The target is a DNA adenine methylase from Bacillales, an enzyme that adds methyl groups to adenine bases in DNA. The site combines a β-strand, a neighboring helix and the loops around them. The binder is a 63-residue minibinder.

Target sequence: MSIPRILHYPGSKWSMAEWIISYMPEHTTYLEPFFGSGAVLFNKQPATLETVNDINGDVVNLFRVVRDNPEELAAAIRMTPYARDEYIASHQDATTDIEKARKFLVRCWQSIRVKTGSISGWKCRGTSDDAYRVKQWNDLPDKLHLVTERLKQVQIENRPALNVIGRYQREDVLIYADPPYMLATTERFMRTK

Starting binder: MKLKLKAAIILPLYDDDDDDGKIDAILAVIYIYYDDDDGNTYILLKLLIKIGDKTTSITSLFR

This is the structural model for those sequences.
């Protein structure tokens, strides 16, 4: 059974994950310094030692909550409608990690994805694409346990990517690095001493 | 003996991701570091381009 996608996030490579994985050599240690939605991790066979990292604390909090408290998060999502008022409220601060994760999912699932990011809008309910998103939102709580099971062995870090990469000076490691703003971030990554 | 994996780095450099997350073209580079039984380190570099169902690769071995 495949691990479902639970996060819509910029730069995700879900459609290319199998192709990327097909070029991976055998390895015992796996590091993903720019985790995002986890497209590659969730499509690859587990390695013996696995670490994922993201600088975005909302990404890290979401996957820690899914790994550690999936039933509380699932219950919170079940009680959360696909609605404009909920989307607006999701931009307010949260008092718990569960609420922070729920609100992050609302923002990612219910927003218009604008490349420039200048104005964030709620995705309209007027099209067949919008109806499909509502169904996927309502189905989300029943999918979390599959992600939870995959993450049980996974270390989840919230550090600068170069810091985490520097710690993986060990034998038999594979690093999948997919930084945001690829050209500029790639230059910094390739220039590290 | 055979070459042993020391490290591998896979780095996507470009894709044509549209707003809906559909990717039809991707460029990636792969660095694979191997050690032999004598302690020599080799670097295999692959440049990969996928367009639709077609993959083109360029491979070089160093050291």
């Amino acid at each position: 059974m495949s691990i479902p996608r639970i996060l819509h996030y910029p730069g995700s490579k879900w459609s290319m994950a199998e192709w990327i994985i097909s070029y991976m050599p055998e390895h015992t240690t796996y590091l993903e310094p720019f985790f995002g939605s986890g497209a590659v991790l969730f499509n690859k066979q587990p390695a013996t030692l696995e670490t994922v990292n993201d600088i975005n604390g909302d990404v890290v909090n979401l996957f820690r909550v899914v790994r550690d408290n999936p039933e509380e998060l699932a219950a919170a999502i079940r009680m959360t409608p696909y609605a404009r008022d909920e989307y607006i409220a999701s931009h307010q601060d949260a008092t718990t990690d569960i609420e922070k994760a729920r609100k992050f999912l609302v923002r990612c699932w219910q927003s218009i994805r604008v490349k420039t990011g200048s104005i964030s809008g709620w995705k309209c309910r007027g099209t067949s694409d919008d109806a499909y998103r509502v169904k996927q939102w309502n189905d989300l709580p029943d999918k979390l346990h599959l992600v939870t099971e995959r993450l049980k062995q996974v270390q989840i870090e919230n550090r600068p990517a170069l810091n985490v990469i520097g710690r993986y000076q060990r034998e038999d490691v594979l690093i999948y690095a997919d930084p945001p703003y690829m050209l500029a971030t790639t230059e910094r990554f390739m220039r590290t001493k | 003996m055979k070459l042993k994996l020391k490290a591998a780095i896979i780095l996507p450099l470009y894709d044509d991701d549209d707003d809906d997350g559909k990717i039809d073209a991707i460029l990636a580079v792969i660095y694979i570091y191997y050690d032999d039984d004598d302690g020599n380190t080799y670097i295999l570099l692959k440049l990969l381009i996928k367009i639709g169902d077609k993959t083109t690769s360029i491979t070089s071995l160093f050291r």

The binder's first strand pairs with the target's strand, Val173 to Ala177, through backbone hydrogen bonds. Other binder strands cover the target's helix at Met16, Trp19 and Tyr23. Every structure here is computed, and every verdict on binding comes from a prediction rather than a measurement. Each mutant is made from, and compared with, the best design so far, called the reference.

## Mutant 1: A7M and L11I

With A7M and L11I, predicted affinity rises. Binder Ala7 only grazes the target's Val173, whereas the longer, flexible methionine lies against Val173, Ile175, Met190 and Lys193. Binder Leu11 rests on the target's Ala177 and Pro179, while isoleucine just brushes Ala177 and Thr186. The added nonpolar contact at position 7 is a plausible cause, though neither mutation is tested alone. This mutant becomes the reference.

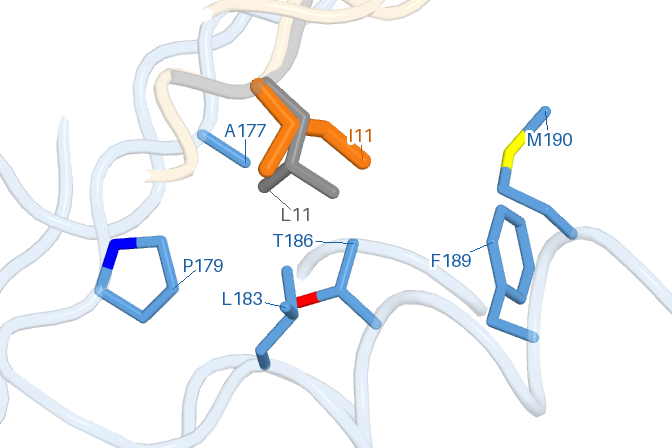
L11I near the target's Ala177, Pro179 and Thr186, with the old side chain in gray, the new one in orange and target residues in blue. Only one of the repeated predictions is pictured each time, with dashes for its possible hydrogen bonds; some don't hold up in repeat predictions, and the text doesn't count them.

## Mutant 2: L5V and A8L

The pair L5V and A8L is predicted to bind much worse. Binder Ala8 touches the target's Pro25 and hydrogen-bonds to the backbone of Val173 and Ile175. Leu8 instead bonds to Ile175 and Ala177 and sits against Ile20, Met24 and Tyr176. Binder position 5 moves too, from the target's Pro25, His27 and Asp172 to Gln169 and Val173. The strand appears to slip by two residues, perhaps because leucine cannot fit where alanine does.

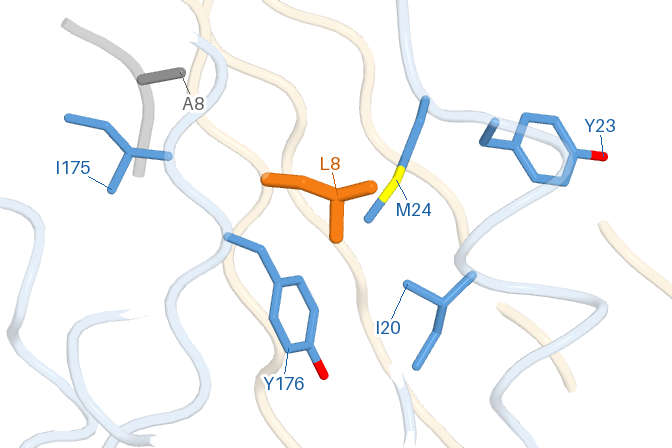
A8L by the target's Ile20, Met24 and Tyr176, with the old binder laid onto the new pose.

## Mutant 3: A8K and Y33F

A8K with Y33F makes the design far less likely to bind, by the model. No reliable pose emerges, so only the old contacts offer clues. Lysine puts a long, charged chain in alanine's place beside the target's Pro25. Phenylalanine lacks the hydroxyl with which binder Tyr33 bonds to the backbone of target Met190. Either could matter.

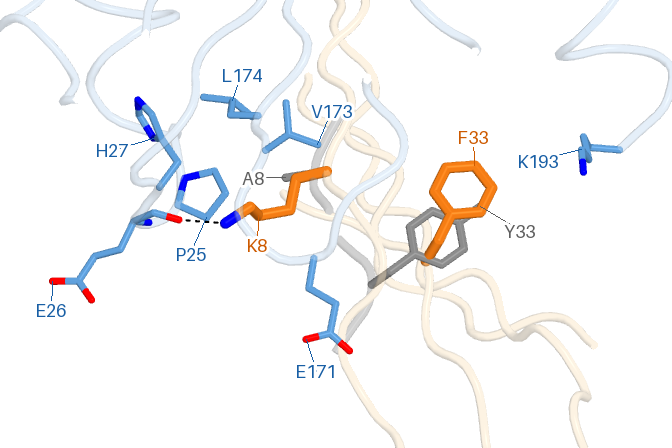
A8K and Y33F near the target's Pro25, Val173, Leu174 and Lys193.

## Mutant 4: I9K, D15P and L48A

Together, I9K, D15P and L48A are computed to be highly unfavorable, and the binder's placement becomes uncertain. In the reference, binder Ile9 covers the target's Ile175, Ala177 and Met190, a greasy patch ill suited to lysine. Proline cannot keep the salt bridge from binder Asp15 to target Lys13. Alanine probably falls short of the target's Trp19 and Tyr23, which Leu48 reaches.

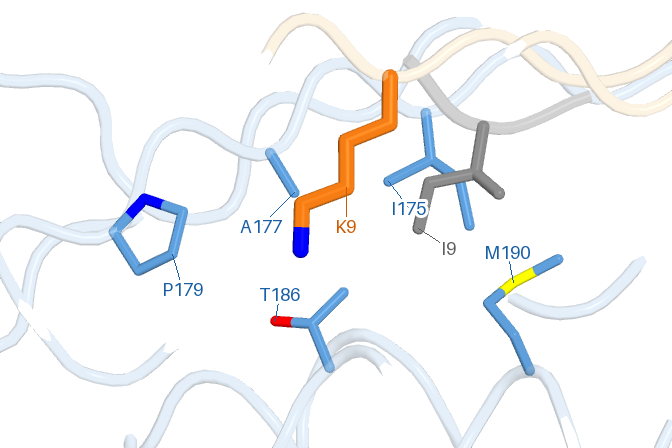
I9K by the target's Ile175, Ala177 and Met190, with the mutant laid onto the reference pose.

## Mutant 5: A8M and G21Q

Predicted affinity falls sharply with A8M and G21Q. Like leucine before it, binder Met8 moves to the target's Ile20, Met24 and Tyr176, with backbone bonds to Ile175 and Ala177. The shift costs binder Lys4 its salt bridge to target Glu171. In the binder's loop, Gln21 loses the backbone hydrogen bond that glycine makes to target Ser15.

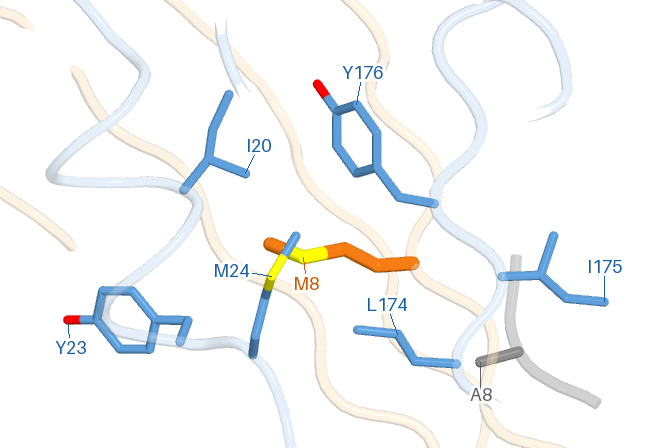
A8M by the target's Ile20, Met24 and Tyr176, with the old binder superposed on the new pose.

## Mutant 6: I11E and I23L

I11E plus I23L is predicted to be very harmful, leaving no trustworthy pose. Binder Ile11 only skims the target's Ala177 and Thr186, but a charge may be costly in that sheltered spot. Binder Ile23 lies against the target's Lys13 and Met16, and leucine keeps its size while changing its branching. The old contacts do not settle which matters more.

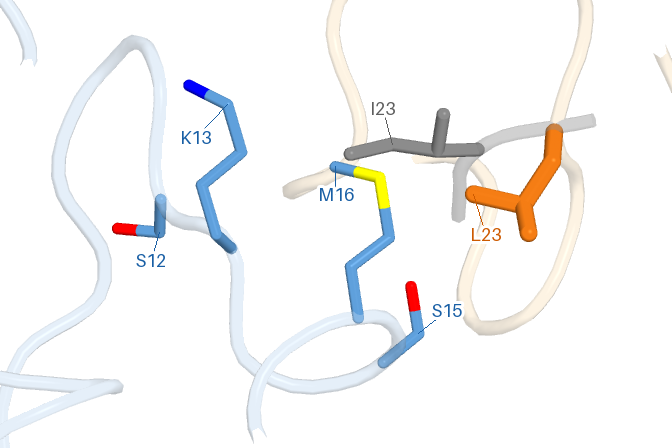
I23L near the target's Lys13, Ser15 and Met16.

## Mutant 7: P12I, L48P and T59L

The mutant carrying P12I, L48P and T59L is predicted to bind worse. Binder Ile12 keeps proline's contacts with the target's Tyr176 and Asp178 and gains a backbone bond to Ala177, but loses Lys13. Binder Pro48 still touches the target's Trp19 and Tyr23, although proline tends to disturb a strand. Position 59 has no lasting contact either way. Binder Asp15 also ends up near target Asp178, where like charges may repel.

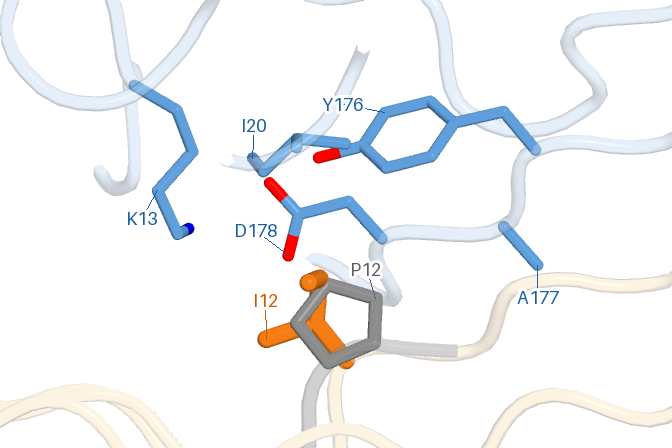
P12I among the target's Lys13, Tyr176, Ala177 and Asp178.

## Mutant 8: L5M, I9T and Y31A

L5M, I9T and Y31A bring a large drop in predicted affinity. Binder Met5 stays on the target's Pro25, His27 and Asp172, but without leucine's backbone bond to Asp172. The smaller, more polar Thr9 holds on to target Ile175 and gives up Ala177 and Met190. Trimming binder Tyr31 to alanine removes another contact with Met190, so lost nonpolar cover may explain the result.

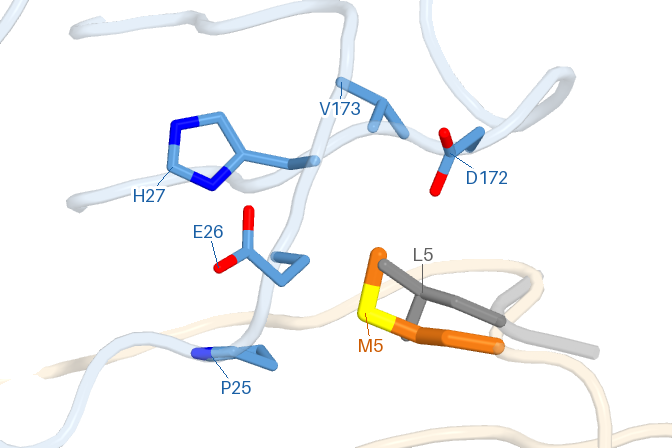
L5M beside the target's Pro25, His27 and Asp172.

## Mutant 9: A8M and D20E

By the model, A8M with D20E is much less likely to bind. Binder Glu20 keeps aspartate's salt bridge to target Arg133 and adds one to Lys123. Yet Met8 again leaves the target's Pro25 for Ile20, Met24 and Tyr176. The same slip with a different partner mutation suggests that bulk at position 8 is responsible.

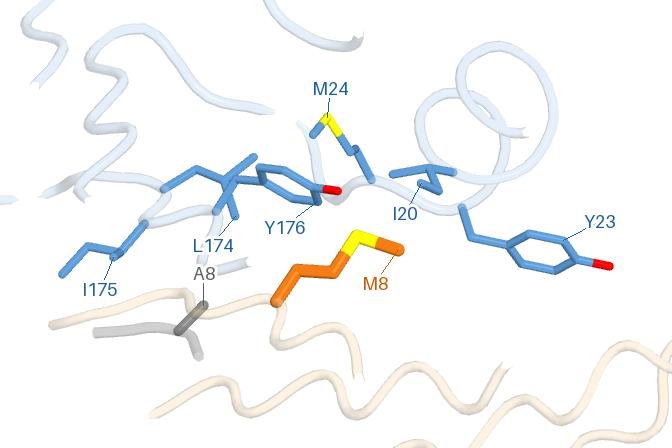
A8M near the target's Ile20, Met24 and Tyr176, with the old binder overlaid on the new pose.

## Mutant 10: I10V, D15E and D17I

The combination of I10V, D15E and D17I is predicted to bind better. Binder Val10 loses isoleucine's contact with target Met24, but keeps Leu174, Tyr176 and the backbone bonds to Ile175 and Ala177. The longer Glu15 preserves the salt bridge to target Lys13 and now also lies against Lys13 and Met16. Binder Asp17 hardly touches the target, and Ile17 has no steady contact.

The pose shifts, bringing binder Ala25 and Leu27 onto target Trp19, while binder Leu5 lets go of His27 and Asp172. New packing on the helix may account for the gain, but no single mutation can be credited. This mutant is the new reference.

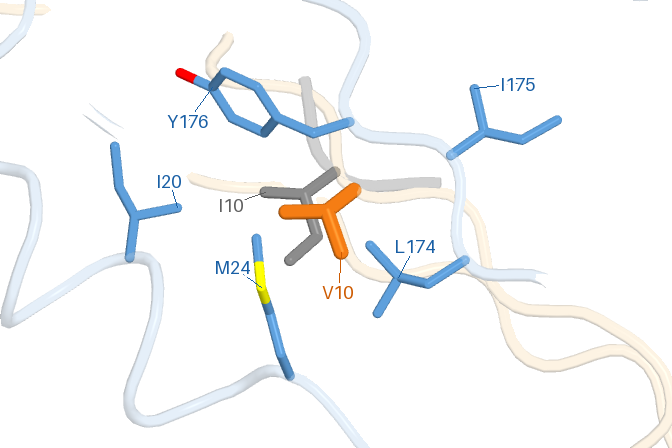
I10V by the target's Met24, Leu174 and Tyr176.

## Mutant 11: V10L and P12H

V10L and P12H are computed to be strongly unfavorable. Binder Leu10 trades the target's Leu174 for Ile20. His12 retains proline's contacts and adds target Met16 and a backbone bond to Ala177. However, the pose moves, and binder Ala25 and Leu27 come off target Trp19. The larger side chains may be propping the binder away from the helix.

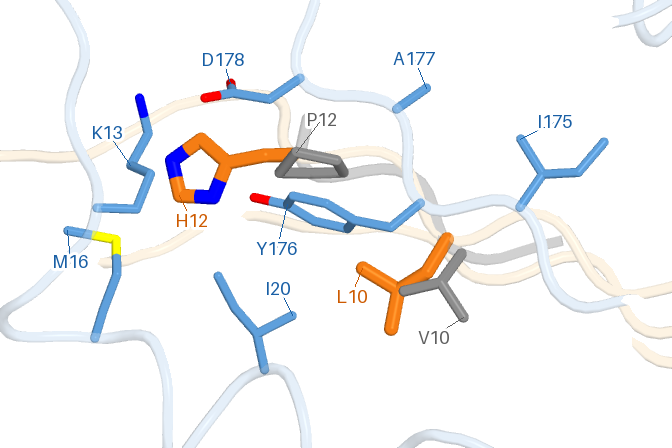
V10L and P12H near the target's Lys13, Met16, Ile20 and Tyr176.

## Mutant 12: M7P, E15D and L48S

With M7P, E15D and L48S, the design is predicted to bind far worse and has no dependable pose. Binder Met7 rests on the target's Gln169 and Val173, and proline there could distort the pairing strand. Aspartate shortens the side chain that meets target Lys13 and Met16, though earlier references tolerate it. Serine replaces the leucine on target Trp19 and Tyr23 with a small polar group.

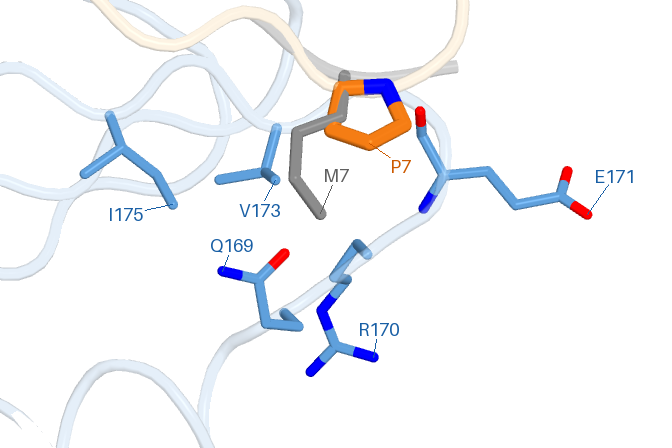
M7P near the target's Gln169, Val173 and Ile175.

## Mutant 13: L5K, L13E and I26Y

Predicted affinity falls steeply with L5K, L13E and I26Y. Binder Lys5 exchanges leucine's packing on target Pro25 for a hydrogen bond to the backbone of Glu26, perhaps a poor trade, and binder Ala8 loses target Leu174. Position 13 remains without steady contact, and position 26 still only grazes target Trp19. These modest changes do not fully explain so large a fall.

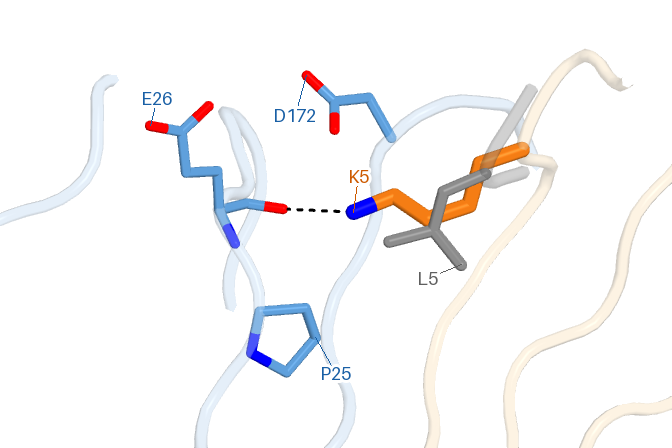
L5K beside the target's Pro25, Glu26 and Asp172.

## Mutant 14: A8I and D18W

A8I with D18W is predicted to be severely harmful. The binder takes a different pose, with Ile8 against the target's Met24, Leu174 and Tyr176 and its backbone bonds moved to Ile175 and Ala177. Binder Trp18 finds the target's Arg113 and Val114, where aspartate has no stable contact. That new packing apparently cannot offset the displaced strand.

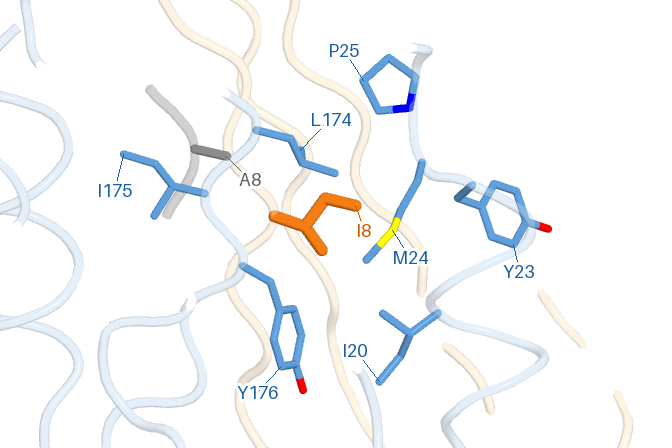
A8I by the target's Met24, Leu174 and Tyr176, with the old binder laid onto the new pose.

## Mutant 15: K6R, I9T and L13Q

K6R, I9T and L13Q leave the design much less likely to bind, by the model, and its pose is unresolved. Binder Lys6 bonds to target Asp172 through its backbone, which arginine could also do, and binder Leu13 has no regular contact. Threonine makes the side chain on target Ile175 smaller and more polar. That is a reasonable suspect, but it is never tested alone.

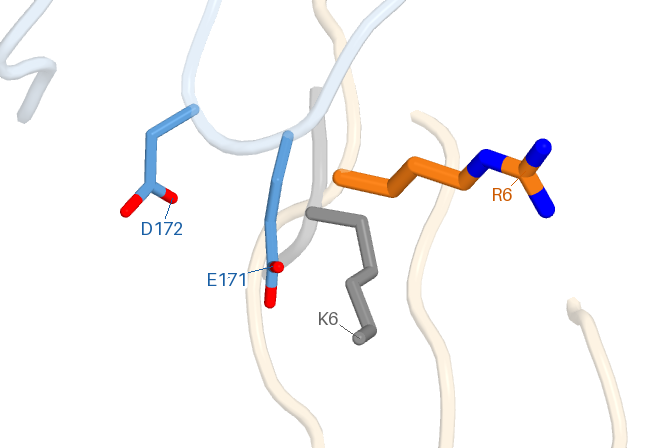
K6R near the target's Glu171 and Asp172.

## What the predictions favor

The best design is mutant 10, which carries A7M, I10V, L11I, D15E and D17I. It is predicted to bind far better than the starting binder, and its modelled interface is confident.

Final binder: MKLKLKMAIVIPLYEDIDDDGKIDAILAVIYIYYDDDDGNTYILLKLLIKIGDKTTSITSLFR

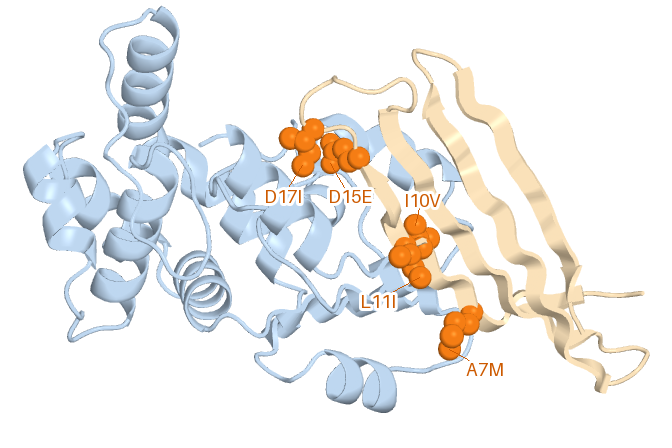
The final complex, with the target in pale blue, the binder in pale orange and side chains that differ from the start as orange spheres.

The predictions favor a binder strand held in register, with backbone bonds from Lys6, Ala8 and Val10 to the target's Asp172, Val173, Ile175 and Ala177. Position 8 does best as alanine, since every larger residue tried comes with a slipped strand or an uncertain pose. Nonpolar side chains suit the rest of this stretch: binder Leu5 on target Pro25, Met7 on Val173, Ile9 on Ile175, and the compact Val10 and Pro12 on Tyr176.

On the helix, the favored design sets binder Glu15 against target Lys13 and covers Trp19 with Ala25, Leu27, Leu48, Lys50 and Thr55. Although each comes bundled with other mutations, the changes to avoid are bulk at position 8, polar or charged residues at 5, 9 and 11, new prolines in the strands, and small side chains at 48. Extra contacts elsewhere do not rescue predicted affinity once the strand slips.